User: The target is the probable chemoreceptor glutamine deamidase CheD from Formivibrio citricus.

Target sequence: MNKRQEQGEAKRGAYLDPRFRLPLISLMPGEFQAGRGETGFTTLLGSCVAACIWDQDTGIGGMNHFLLPDSGDIDPTHAGWAKAARYGDHAMELLINKLIALGARREHLCAKLFGGGAVLAGSTSLIGERNAEFARRYLEIEGIQVMAQDLGGPLARQAYFFPANGEAFVRRITGTNRDLVMREIAFAKQLQQEETQGSVFLF

Starting nanobody, numbered sequentially along the chain: QVQLVESGGGLVQPGGSLRLSCAASRSLDFFLVVGWYRQAPGKERESVASHFLGSFIAYADSVKGRFTISRDNAKNTVYLQMNSLKPEDTAVYYCTTYAAKEREESWGQGTQVTVSS

Co-folded model of the target and the binder:
Amino acid sequence: MNKRQEQGEAKRGAYLDPRFRLPLISLMPGEFQAGRGETGFTTLLGSCVAACIWDQDTGIGGMNHFLLPDSGDIDPTHAGWAKAARYGDHAMELLINKLIALGARREHLCAKLFGGGAVLAGSTSLIGERNAEFARRYLEIEGIQVMAQDLGGPLARQAYFFPANGEAFVRRITGTNRDLVMREIAFAKQLQQEETQGSVFLF
Amino acid sequence: QVQLVESGGGLVQPGGSLRLSCAASRSLDFFLVVGWYRQAPGKERESVASHFLGSFIAYADSVKGRFTISRDNAKNTVYLQMNSLKPEDTAVYYCTTYAAKEREESWGQGTQVTVSS
């Protein structure tokens, strides 16, 4: 197993955000985190998607930050889009299983979705739409209601999610964010390399 | 477990057309991926066409422009329209699905397509 994929839980501590005056944990691509109480989660999104999922009764919730591996072309070795779907399933299950382990009940989960922007130049304009559609479809199949979303379009986003009351905030970012673009390219490249090396996370 | 039943194969001359059907035992809405694979004698299985999330379609380069995948959600059926058939298209064609809840790929038993020159 690849340690990075199994240890996708963010481990950095919370910081006090002066705007919200609440603790926030920042998530990088491929990470998720969950908790209860006042701590929120934030992440910067280009073409990736954040699923914010919480139990309305208990306030237990969390956020992930994912993108699907590049499988727009059919893979002649049968690993094609089923492989991308398995990866996305796993990203969602890690978050949901953590919520359940903290005491959330699956039947009470709700979600909000953010991201999926067309922020990468060139032929990658469908990557954001694909990530967003996967998240919507996954949650539909699982019976988890999406209460709000801000998906697609040309802008990057900073998302904030506070599970205690299910509130989310989104700041759309104008202009090119070079660090974000480079970070997403690096993450996508890493996912591609793990697939070719026979990662045990090939779902 | 999902049951998939392919039909519509047969013998056809080069340049001809066939339409394959795959009846699923449950709603297509439960699948993240539906698609078609084929296996020619002595070769490995290869993906031919895929419908990802009901919105994104991909084809193998060797069939692009000639084959069209489609679906009828009311009949729980996936189709492969195959036009301009070539002897190289001779194979057993399999319907495949990936179901999120079961986390499981399912395969039909296959239907033979023979394109004889």

Expert: All structures and binding effects here are computed estimates, with no experimental test behind them.

User: What does p.Tyr98Glu do to the nanobody?

Expert: It is predicted to bind much more weakly, so the starting design remains the running best. Tyr98, in CDR3, lies against the target's helical Ala85, Arg86 and Asp89 and hydrogen-bonds to Asp89. With glutamate, the model finds no reliable binding arrangement. Putting a negative charge beside that aspartate is a plausible cause.

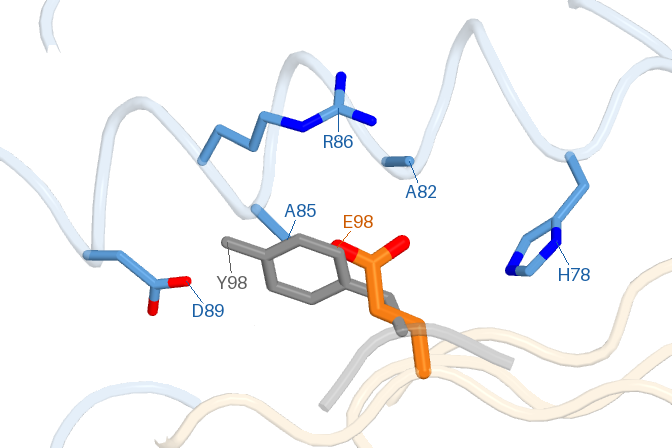
Binder mutation p.Tyr98Glu near target Ala85, Arg86 and Asp89, with the old side chain gray, the new one orange and target residues blue. Here and below, any dashes link polar atoms that lie close in one sampled model; the discussion ignores those that don't recur across predictions.

User: What about p.Leu32Pro with p.Ile57Asn?

Expert: This candidate is a far poorer predicted binder and is dropped. Leu32, in CDR1, nestles among the target's Ala85, Phe134, Arg137 and Ile141, while Ile57, in CDR2, has no consistent contact. The mutant has no dependable pose. Proline could disturb that largely hydrophobic fit, but the two effects cannot be separated.

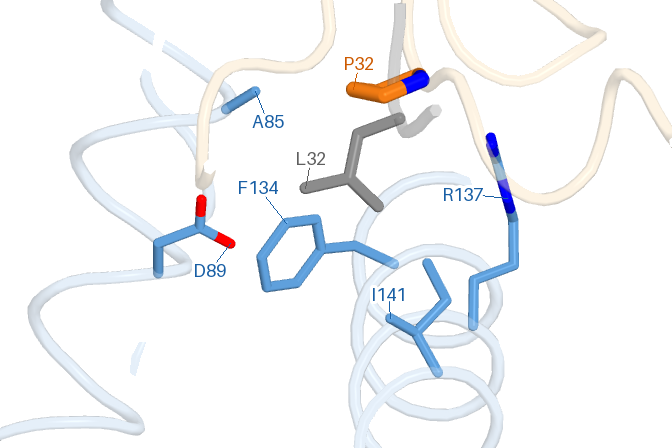
Mutation p.Leu32Pro near target Phe134, Arg137 and Ile141.

User: How does p.Phe52Leu fare?

Expert: It is predicted to bind worse and is set aside. The CDR2 phenylalanine touches the target's Leu68, Trp81 and Arg130, and with leucine the complex becomes uncertain. With these neighboring residues, the smaller side chain may fill the space less well.

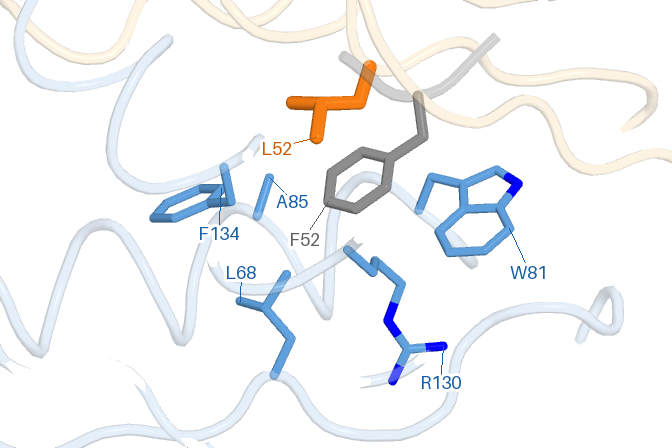
Mutation p.Phe52Leu near target Leu68, Trp81 and Arg130.

User: And p.Ser55Thr together with p.Lys101Arg?

Expert: The pair is predicted to bind much more tightly and becomes the running best. In CDR2, residue 55 only grazes the target's Glu133 either way. In CDR3, Lys101 rests against target Ile141 and Glu142 and hydrogen-bonds to the Ile141 backbone. Arg101 instead forms a salt bridge with Glu142 and a backbone hydrogen bond to Asp89, despite the like charge of target Arg106 nearby. Binder Ala100 also gains contact with target Tyr138. Arginine's broad charged group plausibly suits this acidic spot, though neither mutation is assessed alone.

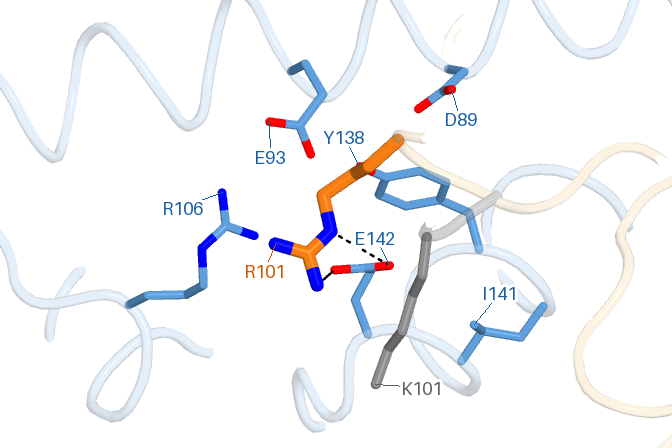
Mutation p.Lys101Arg near target Asp89, Arg106 and Glu142.

User: What happens with p.Leu32Val, p.Leu53Ile and p.Arg101Tyr?

Expert: They give a much poorer predicted binder, which is discarded. In the running best, Leu32 meets target Phe134 and Ile141, CDR2's Leu53 meets Glu133, Phe134 and Arg137, and Arg101 pairs with Glu142. No trustworthy pose emerges for the mutant. Tyrosine cannot make that salt bridge, and the two side chains now branching near the backbone may also fit differently.

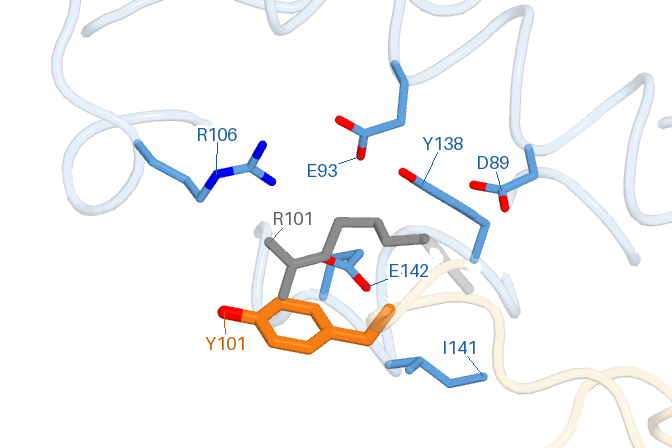
Mutation p.Arg101Tyr, laid onto the running best's pose, near target Asp89 and Glu142.

User: What is the effect of p.Glu105Asp?

Expert: The candidate is predicted to bind more weakly and is not kept. Glu105, in CDR3, touches target Ala82 and forms a salt bridge with Arg86. The shorter aspartate preserves the bridge and hydrogen-bonds to target His78, but leaves Ala82. That exchange does not clearly explain the decline.

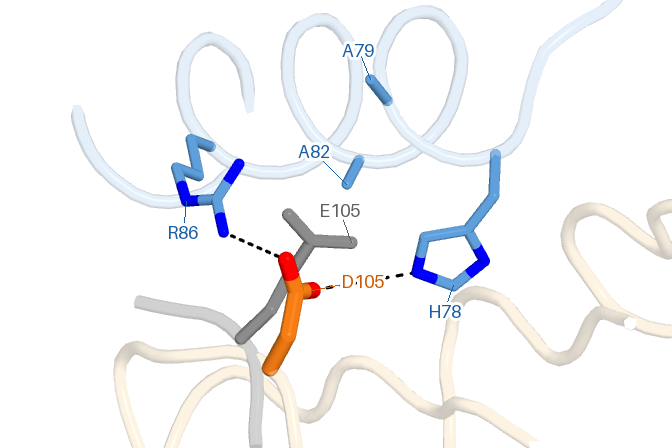
Mutation p.Glu105Asp near target His78, Ala82 and Arg86.

User: How about p.Phe52Ile plus p.Ala58Val?

Expert: This combination is predicted to bind far worse, leaving the running best unchanged. Phe52 now lies against target Leu68, Trp81, Ala85 and Phe134, and CDR2's Ala58 against Ile74 and Trp81. The mutant cannot be placed with confidence. Both mutations reshape the surface facing Trp81, so either could spoil the fit.

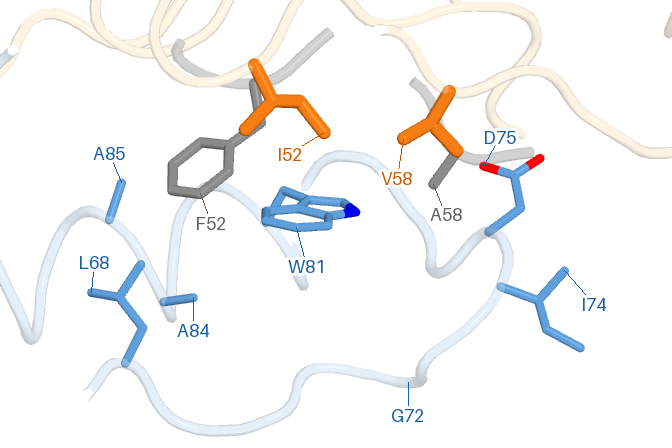
Mutations p.Phe52Ile and p.Ala58Val near target Leu68, Ile74 and Trp81.

User: And p.Ser50Gly with p.Leu53Ile?

Expert: The result is a poorer predicted binder and is passed over. Ser50, in CDR2, sits against target Trp81, which glycine hardly reaches. Ile53 retains leucine's contacts with target Glu133, Phe134 and Arg137, while binder Arg101 stops packing against Glu142. Thinner coverage of the tryptophan may contribute, but neither mutation is isolated.

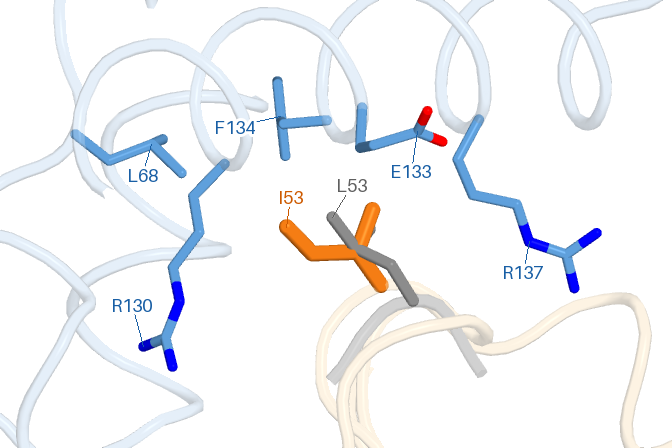
Mutation p.Leu53Ile near target Glu133, Phe134 and Arg137.

User: What do p.Ala58Gly, p.Tyr98Leu and p.Arg101Gly do?

Expert: Together they are predicted to bind worse, so none carries forward. Gly58 only brushes target Pro76 and Trp81. Leu98 touches Ala82 in place of tyrosine's partners, and Gly101 keeps the backbone bond to Asp89 but loses the Glu142 salt bridge. Binder Ala100 also leaves target Tyr138. New hydrogen bonds from binder Thr96 to target His78 and binder Arg103 to target Arg86 apparently do not compensate.

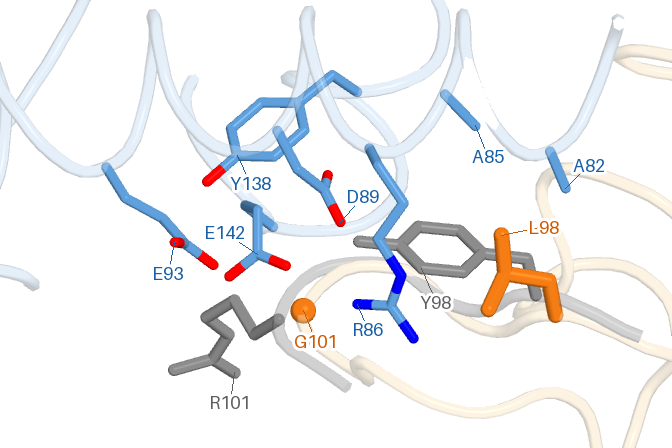
Mutations p.Arg101Gly and p.Tyr98Leu near target Ala82, Asp89 and Glu142.

User: What about p.Arg101Ser alone?

Expert: It is predicted to bind more weakly, and arginine stays. Serine makes no lasting contact, giving up the links to target Asp89 and Glu142, and binder Glu105 loses its salt bridge with target Arg86. This suggests that a long, positive side chain at 101 helps anchor CDR3.

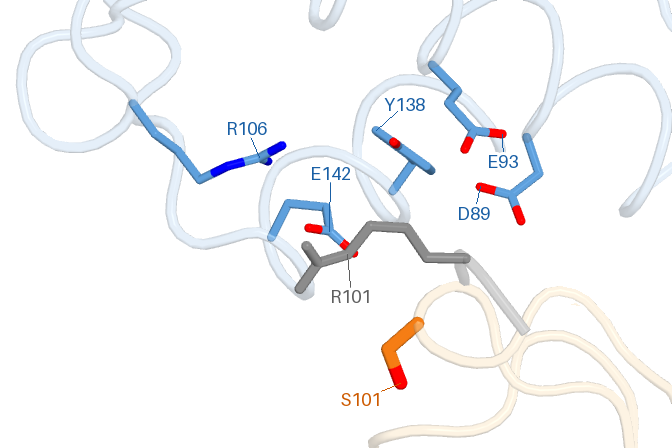
Mutation p.Arg101Ser near target Asp89, Arg106 and Glu142.

User: How does a candidate with p.Asp29Gly, p.Phe56Met and p.Tyr98Gly compare?

Expert: It is a much poorer predicted binder and is dropped. CDR1's Asp29 makes a backbone hydrogen bond to target Arg137, CDR2's Phe56 lies against Trp81, Glu129, Arg130 and Glu133, and Tyr98 covers Ala85, Arg86 and Asp89. The mutant has no reliable pose. Removing two rings may cost too much packing, though the individual effects are unresolved.

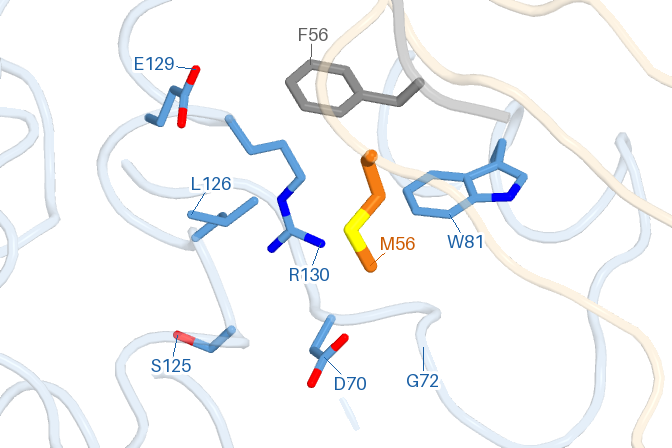
Mutation p.Phe56Met near target Trp81, Glu129 and Arg130.

User: And p.Asp29Trp, p.Phe56Glu and p.Tyr98Arg?

Expert: This trio is predicted to bind much worse and is discarded. The nanobody shifts position. Trp29 keeps the backbone bond and packs against target Arg137 and Glu140. Of phenylalanine's partners, Glu56 retains only Trp81, and binder Leu53 loses Glu133. Arg98 touches Ala82 and forms a salt bridge with Asp89, but presses against the positive Arg86. Lost packing and charge repulsion may outweigh the new contacts.

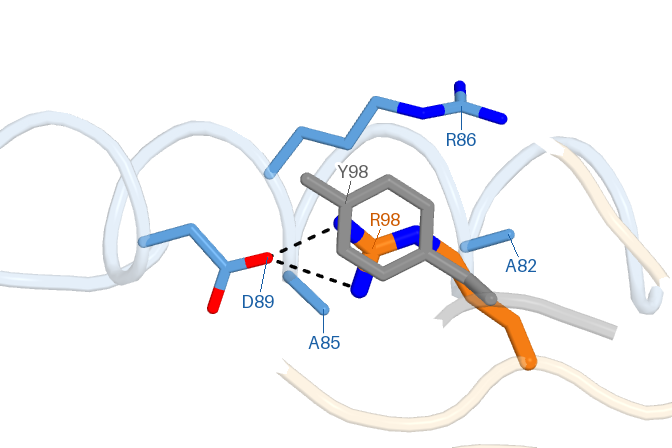
Mutation p.Tyr98Arg near target Ala82, Arg86 and Asp89.

User: What does p.Phe56Leu do by itself?

Expert: The candidate is predicted to bind far more weakly, so Phe56 stays. Its ring spans target Trp81 and the helix bearing Glu129, Arg130 and Glu133, whereas leucine yields no convincing complex. Since leucine is also hydrophobic, the ring's size and flat shape probably matter.

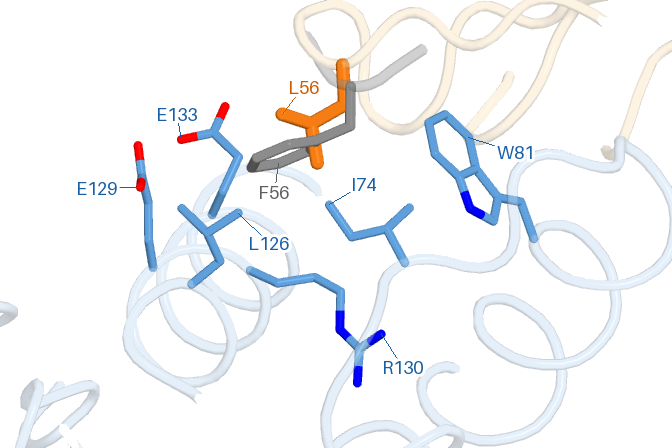
Mutation p.Phe56Leu near target Trp81, Glu129, Arg130 and Glu133.

User: What about p.Thr55Ser, p.Phe56Thr and p.Arg103Glu?

Expert: These make a far poorer predicted binder, and the running best stands. Thr55 only skims target Glu133, and CDR3's Arg103 only skims Arg86 and Asp89. The mutant's placement is uncertain. Losing the Phe56 ring is the likeliest cause, given the leucine result, although the other mutations may contribute.

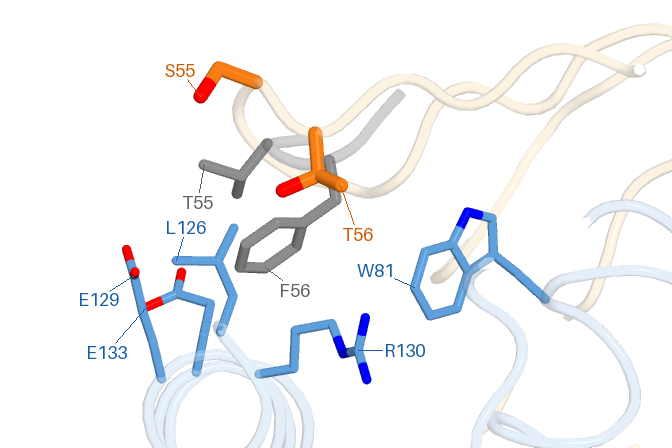
Mutations p.Phe56Thr and p.Thr55Ser, laid onto the running best's pose, near target Trp81, Arg130 and Glu133.

User: How do p.Phe52Leu, p.Tyr98Val and p.Glu105Asp fare together?

Expert: This candidate is predicted to bind better and becomes the running best. Leu52 keeps target Trp81 and meets Arg130, leaving Leu68, Ala85 and Phe134. Val98 gives up the Asp89 hydrogen bond and sits against Ala82 and Arg86, while Asp105 preserves the Arg86 salt bridge. Binder Ala99 and Glu102 gain backbone hydrogen bonds to target Arg86, and binder Arg101 now packs against target Arg106.

The smaller side chains may let CDR3 settle closer. Both p.Phe52Leu and p.Glu105Asp give poorer predicted binders as single mutations, so context seems to matter, and no one mutation can take the credit.

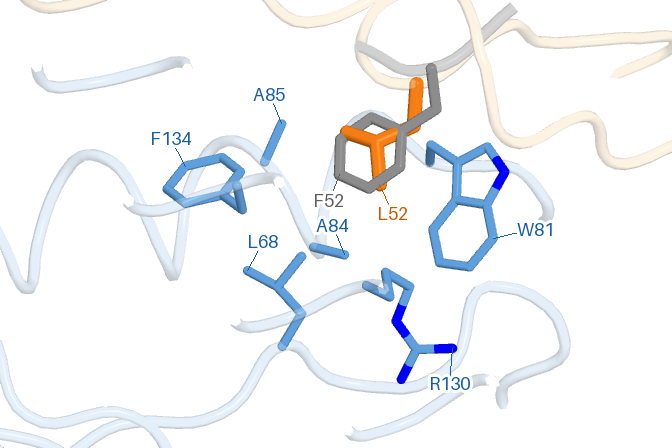
Mutation p.Phe52Leu near target Leu68, Trp81, Arg130 and Phe134.

User: What happens with p.Gly54Pro?

Expert: It yields a better predicted binder, which takes over as the running best. Gly54, in CDR2, has no persistent contact, whereas proline rests against target Glu133 as binder Leu53 lets go of it. In CDR1, Leu28 and Phe31 gain backbone hydrogen bonds to target Arg137, replacing Asp29's backbone bond and salt bridge, and Leu32 gains contact with Ile141. Proline may help by adding packing and stiffening the loop.

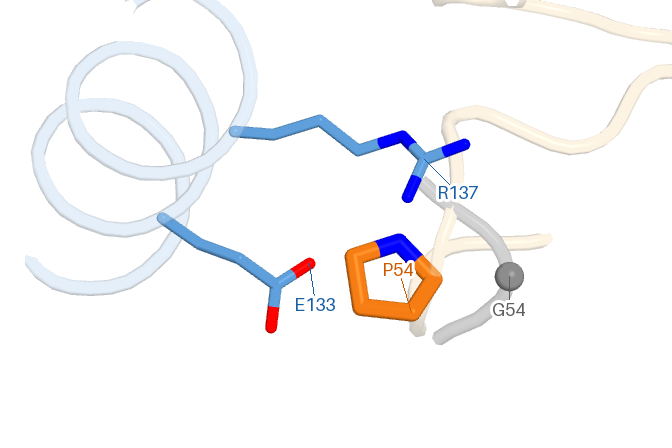
Mutation p.Gly54Pro near target Glu133 and Arg137.

User: And p.Phe31Asn with p.Leu52Phe?

Expert: The pair is predicted to bind much worse and is not adopted. Phe31 hydrogen-bonds through its backbone to target Arg137, and Leu52 touches Trp81 and Arg130. No dependable pose remains. Asparagine could make the same backbone bond, and earlier designs accommodate Phe52, so the contacts leave this result unexplained.

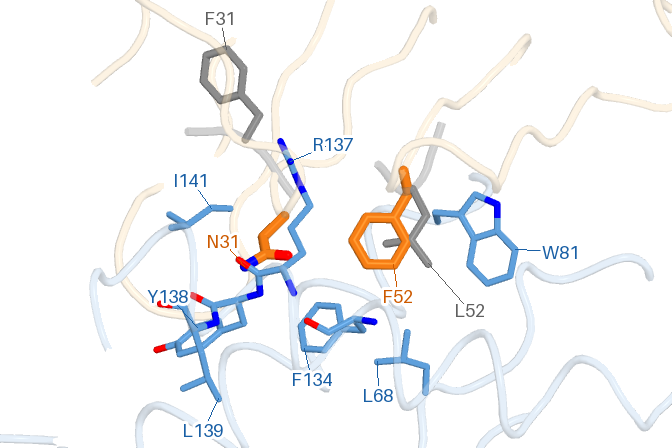
Mutations p.Leu52Phe and p.Phe31Asn, laid onto the running best's pose, near target Trp81, Phe134 and Arg137.

User: Which design is best overall?

Expert: The one carrying p.Phe52Leu, p.Gly54Pro, p.Ser55Thr, p.Tyr98Val, p.Lys101Arg and p.Glu105Asp. It is predicted to bind much more tightly than the starting nanobody, with a confidently modeled interface.

Final sequence: QVQLVESGGGLVQPGGSLRLSCAASRSLDFFLVVGWYRQAPGKERESVASHLLPTFIAYADSVKGRFTISRDNAKNTVYLQMNSLKPEDTAVYYCTTVAAREREDSWGQGTQVTVSS

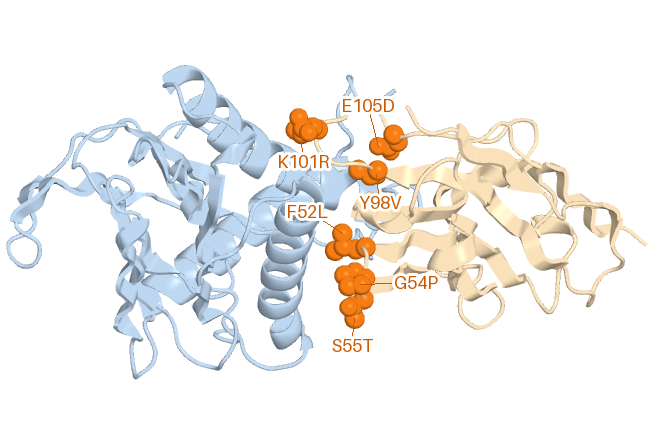
The whole final complex, with the target pale blue, the binder pale orange and side chains that differ from the start shown as orange spheres.

User: What does this target want from a binder?

Expert: The predictions favor close packing around the target's Trp81, supplied by binder Val33, Ser50, Leu52, Phe56 and Ala58. The clearest preference is the aromatic ring at 56, which also reaches target Glu129, Arg130 and Glu133. Nearby, they favor proline at 54 against Glu133, with Thr55 hydrogen-bonding to the same residue. In CDR1, Leu32 covers the target's hydrophobic Phe134, Tyr138 and Ile141, while the backbone at 28 and 31 holds Arg137.

In CDR3, they favor arginine at 101 facing target Glu142 and an acidic residue at 105 facing Arg86. Compact, nonpolar Val98 sits against target Ala82, but is supported only in combination with Leu52 and Asp105.

The predictions argue against replacing the ring at 56, removing the long positive side chain at 101, or putting a charge at 98, between the target's oppositely charged Arg86 and Asp89. They also discourage shortening 52 or 105 in isolation.